The target is a DUF3303 domain-containing protein from Methanosarcinales: MLFMDIITWDPKDHNEMWKRFEKWEYPEGIKVIGEWSDLSSCRHIVLYEVENAESYAEGMYPWLDICRFDSFPVMESGDVAKFMAEHMGYNPVV

The starting antibody Fv, with VH and VL each numbered sequentially, is: VH: EVQLVQSGAEVKKPGESLKISCQAFGYYFADQSIEWIRQMPGQGLEWIGLIKPMNSRTNYNENFKGQATLSADKSSSTAYLQWSSLKASDTAMYFCARAGQENYLIIPRPYWGQGTMVTVSS VL: DVVMTQTPLSLPVTPGEPASISCTSGQSLVDSNGYNDLHWYLQKPGQSPKLLIYKGSKRLSGVPDRFSGSGSGTDFTLKISRVEAEDVGVYFCSQTYEFPFTFGQGTKLEIK

A model of the two together, with the target as the first chain:
């Protein structure tokens, strides 16, 4: 299942966050597709696949003391349209 | 399961360059850092640096910055160590190693390649 | 750089007796989560190093329970309760608290 995490932290924790992140390794049940750091704020964005709930938690728990996670499932928009056509009986614009 | 396989031994002359490989098997290569460590004959371990294959982010030991270059090819699951202008003092066994995870913790270097012997002689 | 100092550098041991190796760091290795970023490796003759103990005291799965790690902050100890012939090799402590990562000089354990 594909997830996007928007990760934020307080500015006072900036140096600790980066020191920890430099040594960070993702759990084996997570496959990172891409990750981006916001140039203008204390925010990091990760697009990844995850195998199960345990691996999902393992990617998050070591950070809960200094970071907030806004984590949600995603699908490419083209695949959403295909899903809507197949399962909902709706076929807009095709 | 997880395995790191390094390229074979090399004999070099001072001033030549080196490129050795570390091919990864049995896991998602892009997510796990590869570290490089060397050991001069009869001596201890020296950390060269690490690379994160996903984004090619590197951290180098300052003593080797400008000499060592780390790279990774995600399509072949292979990490590389390049060394410019070898010296006789660069004669060593070169290891690659990978981080792991156990009990929700990052484990340093539970997986090591077999080592690549590099001999630099004039 | 964090300097790691091991003692002794050579450790002859009679089979069946205990062994103890000390590692001292130039600074505290306790990270912001409270873990000690100090680890122990064994390099057997002709082999790559193998991880034994991580985070100061945690034994890697598959490592015999005669190996134990203790200590915190700057002073750490690896103990072998009963040395066996297969334990021969060089033991290294290593820190992953900050870059560059560093190793102790190594302790050569030998059967006398």

All structures and binding changes described here are predicted by computation rather than measured.

Round 1 makes the swap VH p.Asp31Glu, a predicted loss against the starting design, which remains the reference. The aspartate rests against target Tyr26, Lys31 and Val32 and hydrogen-bonds to the Val32 backbone. Glutamate keeps only the packing with Val32, and the salt bridge from VH Lys52 to target Glu25 also disappears. The charge is unchanged, so the extra methylene probably makes the side chain too long for this site.

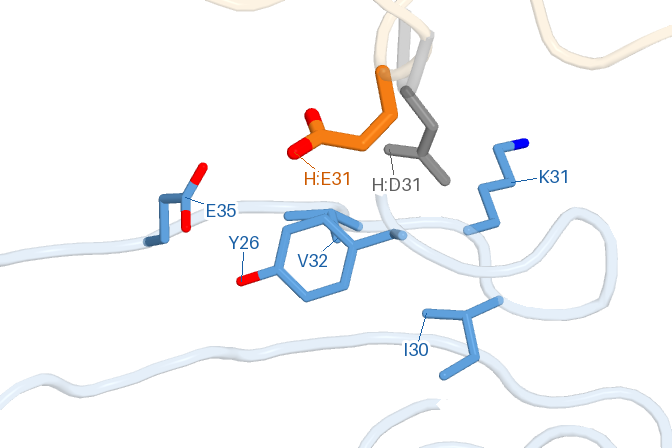
VH p.Asp31Glu, old side chain gray and new orange, with target Tyr26, Lys31 and Val32 in blue. Each close-up shows one of several predicted models, with close polar atoms joined by dashes; some don't hold up in repeat predictions, and the text doesn't count them.

In round 2, VH p.Lys52Glu gives a large predicted loss. Lysine donates a hydrogen bond to the backbone of target Trp24 and pairs with Glu25, whereas the variant cannot be placed reliably on the target. Glutamate cannot donate that bond, and nearby target Glu22 and Glu25 may also repel it.

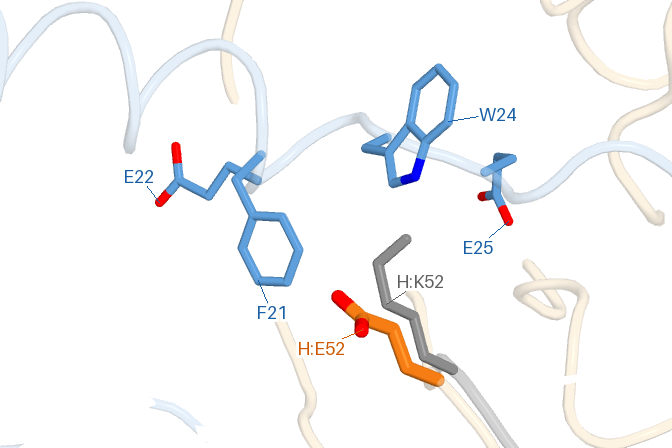
VH p.Lys52Glu beside target Glu22, Trp24 and Glu25.

Round 3, VL p.Asn33His, brings a predicted gain. Asparagine only grazes target Arg20, Pro62 and Asp65. Histidine lies against Arg20 and hydrogen-bonds to the Pro62 backbone, suggesting that its larger, still polar ring spans a gap. VH Arg57 also gains contact with target Glu22. This variant becomes the reference.

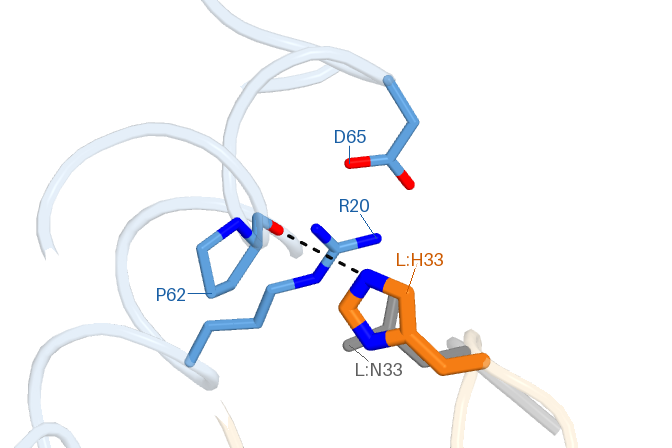
VL p.Asn33His with target Arg20, Pro62 and Asp65.

Round 4 combines VH p.Asp31Asn + VH p.Gln101Leu + VL p.Glu98Asp for a predicted gain. VH Asn31 hydrogen-bonds to the target backbone at Pro27, Ile30 and Val32, where aspartate bonds only to Val32, plausibly because an amide can donate to carbonyls. VH Leu101 extends the glutamine's contact with target Pro27 to Trp24, Glu25 and Glu58. VL Asp98 forms a salt bridge with target Lys19, whereas the glutamate merely brushes Lys23.

Elsewhere, VH Asn55 bonds to target Glu35 and VH Arg57 pairs with target Glu22, while VH Lys52 loses its salt bridge. All three swaps enter the reference, and none can be credited alone.

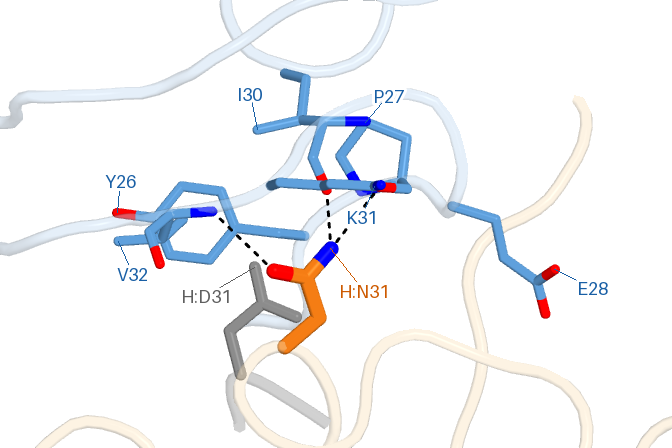
VH p.Asp31Asn with target Pro27, Ile30 and Val32.

VL p.Ser32Arg, in round 5, produces a large predicted loss. Serine hydrogen-bonds to target Glu16 and Arg20. Arginine reaches target Asp65 for a salt bridge but brings its positive charge close to Arg20, which loses its packing with VL His33. Repulsion and the forfeited contacts appear to outweigh the new ion pair.

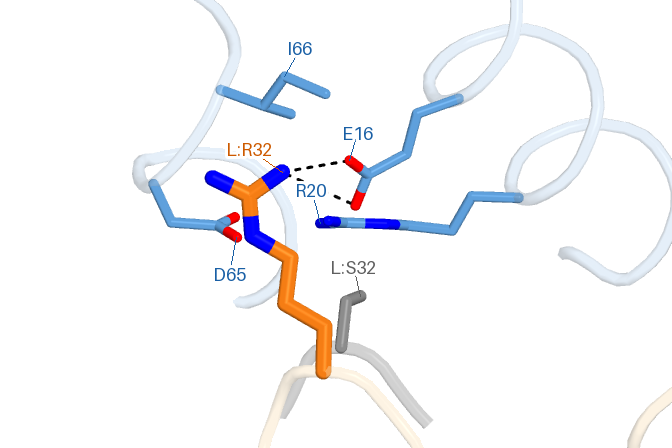
VL p.Ser32Arg among target Glu16, Arg20 and Asp65.

Round 6 tests VH p.Leu101Val, with no appreciable predicted change. The smaller valine retains target Glu25 and Pro27 but no longer reaches Trp24 or Glu58, so the extra reach of leucine seems to add little. Leucine stays in the reference.

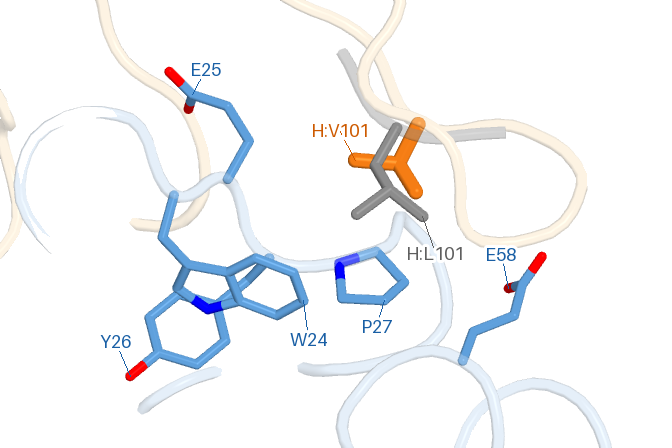
VH p.Leu101Val with target Trp24, Glu25, Pro27 and Glu58.

With VH p.Lys52Leu, round 7 yields a large predicted loss. Lysine here lies along target Glu22 and bonds to the Trp24 backbone. Leucine makes no lasting contact, and the salt bridge between VH Arg57 and target Glu22 also goes. Since neutral and acidic replacements both fare badly, the site probably needs a long, positively charged hydrogen-bond donor.

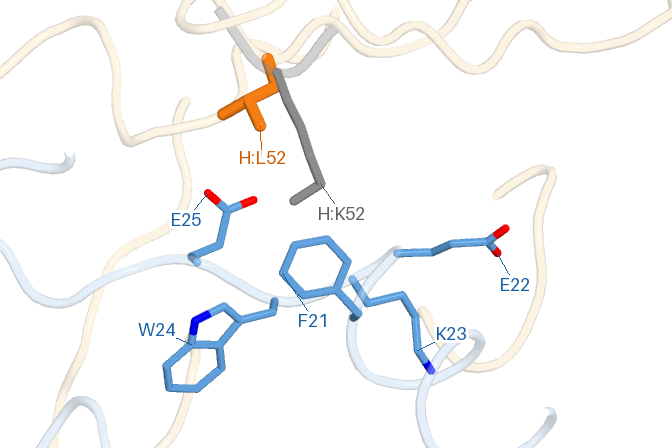
VH p.Lys52Leu beside target Glu22, Trp24 and Glu25.

Round 8 introduces VH p.Asn103Phe, and the result is a predicted loss. The asparagine bonds to target Glu58 through its own backbone, while phenylalanine hardly meets that residue. VH Leu101 loses target Trp24 and Glu58, and VH Tyr104 loses target Ala57, suggesting that the ring disturbs how CDR-H3 sits.

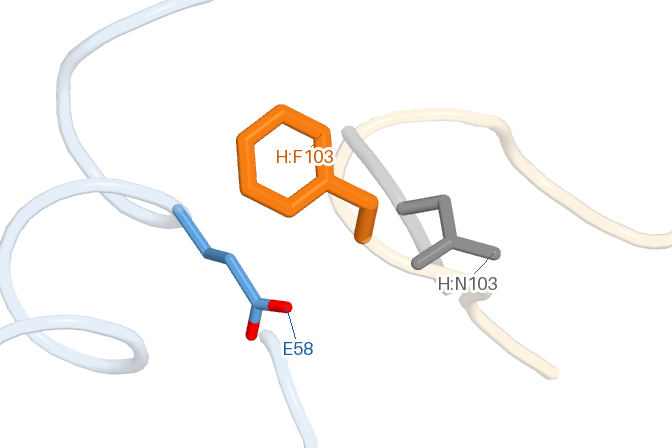
VH p.Asn103Phe next to target Glu58.

In round 9, VH p.Asn31Ile leads to a large predicted loss. No dependable binding arrangement emerges for the variant. A likely cause is that the branched, nonpolar side chain cannot replace the amide's hydrogen bonds to the backbone of target Pro27, Ile30 and Val32.

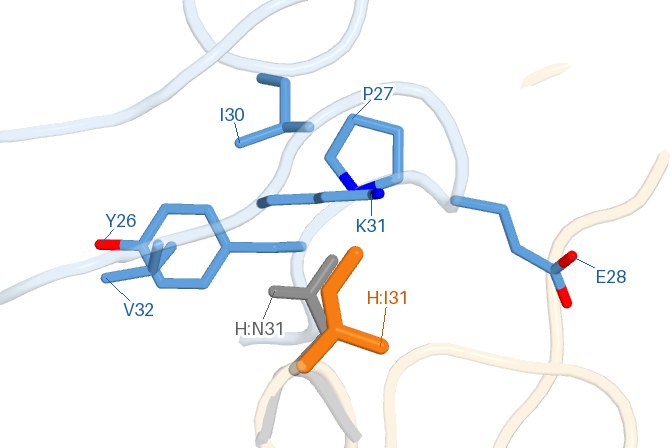
VH p.Asn31Ile, overlaid on the earlier design's pose, with target Pro27, Ile30 and Val32.

Round 10, VL p.Thr96Trp, gives a predicted loss. Tryptophan preserves the backbone hydrogen bond to target Lys23 and adds packing against it. However, VH Met54, Asn55 and Leu101 lose their contacts with target Ile33, Glu35 and Trp24, respectively. Accommodating the bulky indole may shift the target away from VH.

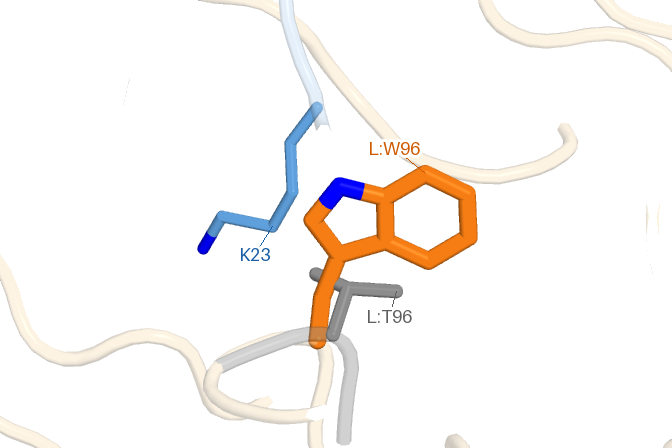
VL p.Thr96Trp next to target Lys23.

VH p.Gln32Asn gives round 11 a predicted gain and joins the reference. Both amides hydrogen-bond to the backbone of target Tyr26. With the shorter one, VH Asn31 adds a main-chain hydrogen bond to that same backbone, and VH Lys52 regains its salt bridge with target Glu25. Removing a methylene may draw CDR-H1 closer to the target loop.

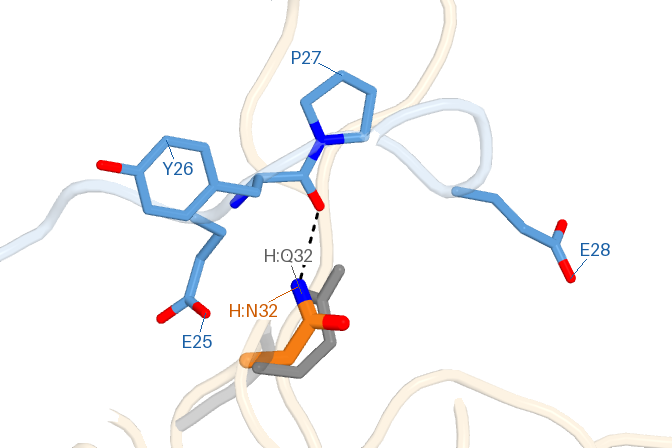
VH p.Gln32Asn with target Glu25, Tyr26 and Pro27.

Round 12 applies VH p.Asn32Ser + VH p.Ser33Met + VH p.Asn55Asp, with a large predicted loss. VH Ser32 bonds to target Glu25 instead of the Tyr26 backbone. VH Met33 lies against target Lys23 and Glu25, keeping the main-chain bond to Glu25 but lacking the one made by the serine hydroxyl. VH Asp55 gives up the bond to target Glu35, perhaps through charge repulsion. VH Lys52 also shifts from target Trp24 and Glu25 to the backbone of Phe21 and Glu22. The share of each swap cannot be separated.

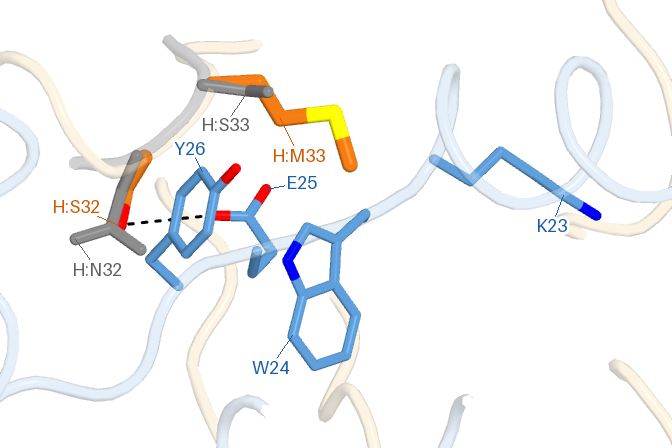
VH p.Asn32Ser + VH p.Ser33Met with target Lys23, Glu25 and Tyr26.

In round 13, VH p.Gly26His leaves predicted binding about level, and the reference stands. Neither residue makes a persistent target contact, which may explain the tolerance. The salt bridge from VH Lys52 to target Glu25 and the backbone bond from VH Tyr104 to target Glu58 drop out at no evident cost.

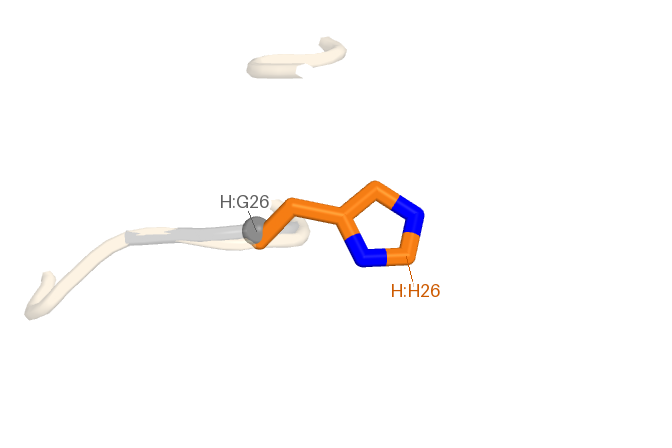
VH p.Gly26His, with no target residue near enough to draw.

Round 14 makes VH p.Ile106Trp, a large predicted loss. Isoleucine sits against target Trp24 and Glu25. Tryptophan keeps Glu25 and bonds to the Lys23 backbone but gives up Trp24. VH Asn31 also loses its main-chain bond with target Tyr26, and VH Met54 its contact with target Glu35. The indole is probably too large for the space.

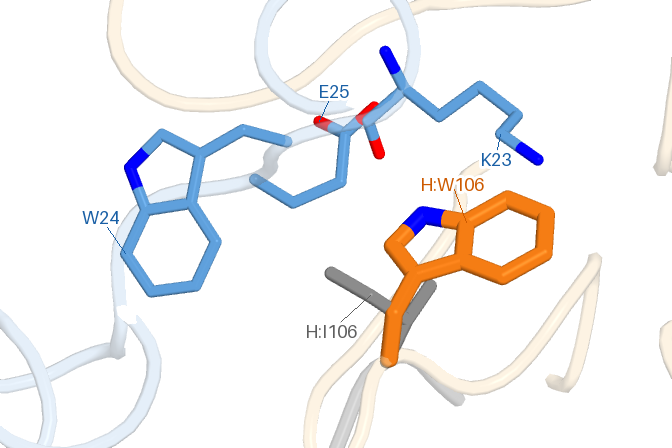
VH p.Ile106Trp with target Lys23, Trp24 and Glu25.

For VH p.Asn31Phe, round 15 shows a large predicted loss. Asparagine nestles against target Tyr26 and bonds to the surrounding backbone, but the variant finds no reliable placement. Together with the glutamate and isoleucine results, this suggests that the site requires both small size and hydrogen bonding.

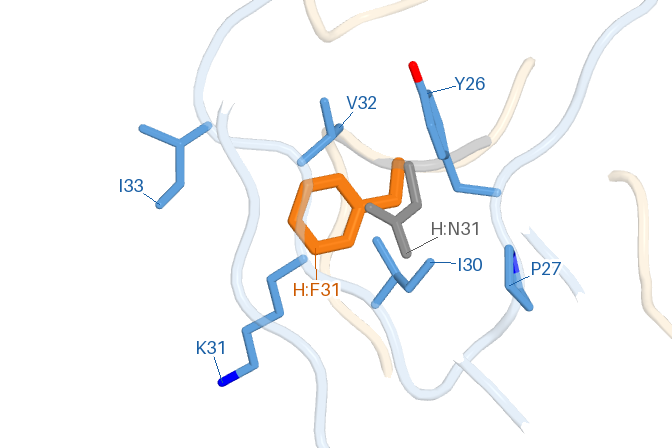
VH p.Asn31Phe, overlaid on the earlier design's pose, with target Tyr26, Pro27, Ile30 and Val32.

Round 16, VH p.Asn59Phe, is predicted to be roughly neutral. The ring settles against target Glu22, which asparagine only skims, and VH Lys52 and Arg57 add contacts there. VH Lys52 meanwhile loses its pairing with target Glu25, and VH Tyr104 its bond to target Glu58. The added packing brings no clear benefit, and the swap is not kept.

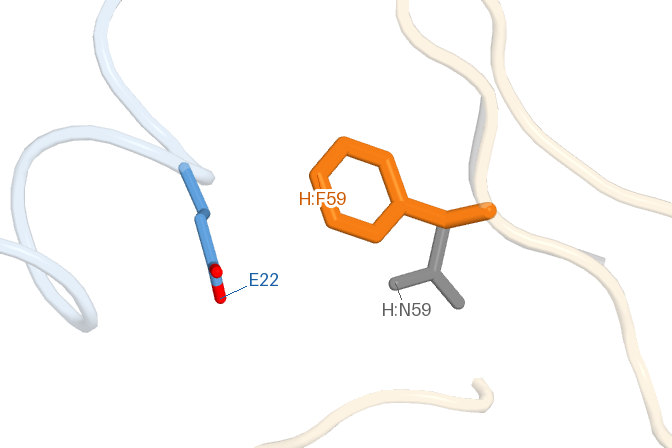
VH p.Asn59Phe next to target Glu22.

In round 17, VH p.Met54Val makes little predicted difference. Methionine covers the target strand from Val32 to Glu35, and valine retains all of this except Ile33. A smaller hydrophobic side chain appears sufficient, although the reference keeps methionine.

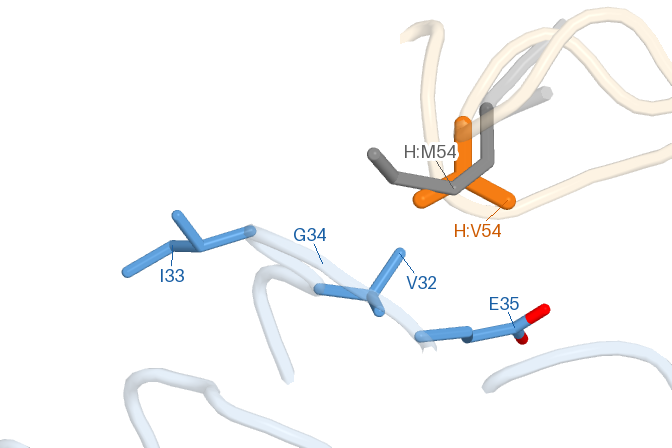
VH p.Met54Val along target Val32, Ile33, Gly34 and Glu35.

The best design is the reference established in round 11, carrying VH p.Asp31Asn + VH p.Gln32Asn + VH p.Gln101Leu + VL p.Asn33His + VL p.Glu98Asp. It shows a large predicted gain over the start, with a confidently modelled interface.

Its sequence is: VH: EVQLVQSGAEVKKPGESLKISCQAFGYYFANNSIEWIRQMPGQGLEWIGLIKPMNSRTNYNENFKGQATLSADKSSSTAYLQWSSLKASDTAMYFCARAGLENYLIIPRPYWGQGTMVTVSS VL: DVVMTQTPLSLPVTPGEPASISCTSGQSLVDSHGYNDLHWYLQKPGQSPKLLIYKGSKRLSGVPDRFSGSGSGTDFTLKISRVEAEDVGVYFCSQTYDFPFTFGQGTKLEIK

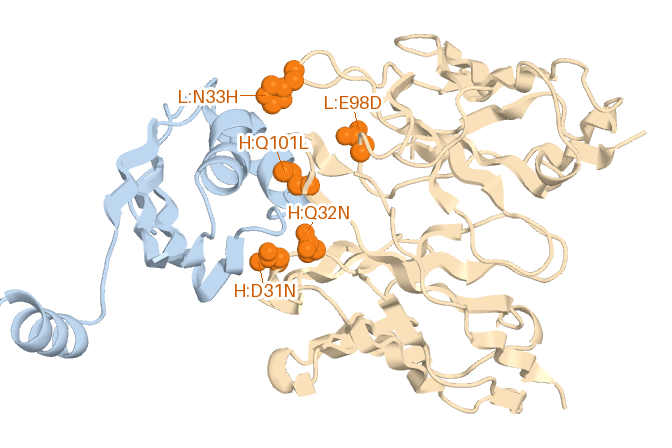
The final complex, target pale blue and binder pale orange, with side chains that differ from the start as orange spheres.

Against this target, the predictions favor short polar side chains that bond to the exposed backbone between target Tyr26 and Val32, as VH Asn31 and Asn32 do. They also favor lysine at VH 52, reaching the backbone of target Trp24, although its salt bridge to Glu25 can lapse without apparent cost. Near target Arg20, they prefer the small hydroxyl of VL Ser32 and the polar ring of VL His33. Moderately sized hydrophobic residues supply the packing: VH Leu101 and Ile106 around target Trp24 to Pro27, and VH Met54 along the strand, with valine tolerated at VH 54 and 101. VH Ser33, VH Asn55 and VL Asp98 engage target Glu25, Glu35 and Lys19, respectively, though none is tested alone.

The predictions disfavor longer or nonpolar residues at VH 31, acidic or nonpolar ones at VH 52, and arginine beside target Arg20. Bulky aromatics are likewise disfavored at VH 103, VH 106 and VL 96, where each comes with lost contacts elsewhere in the interface.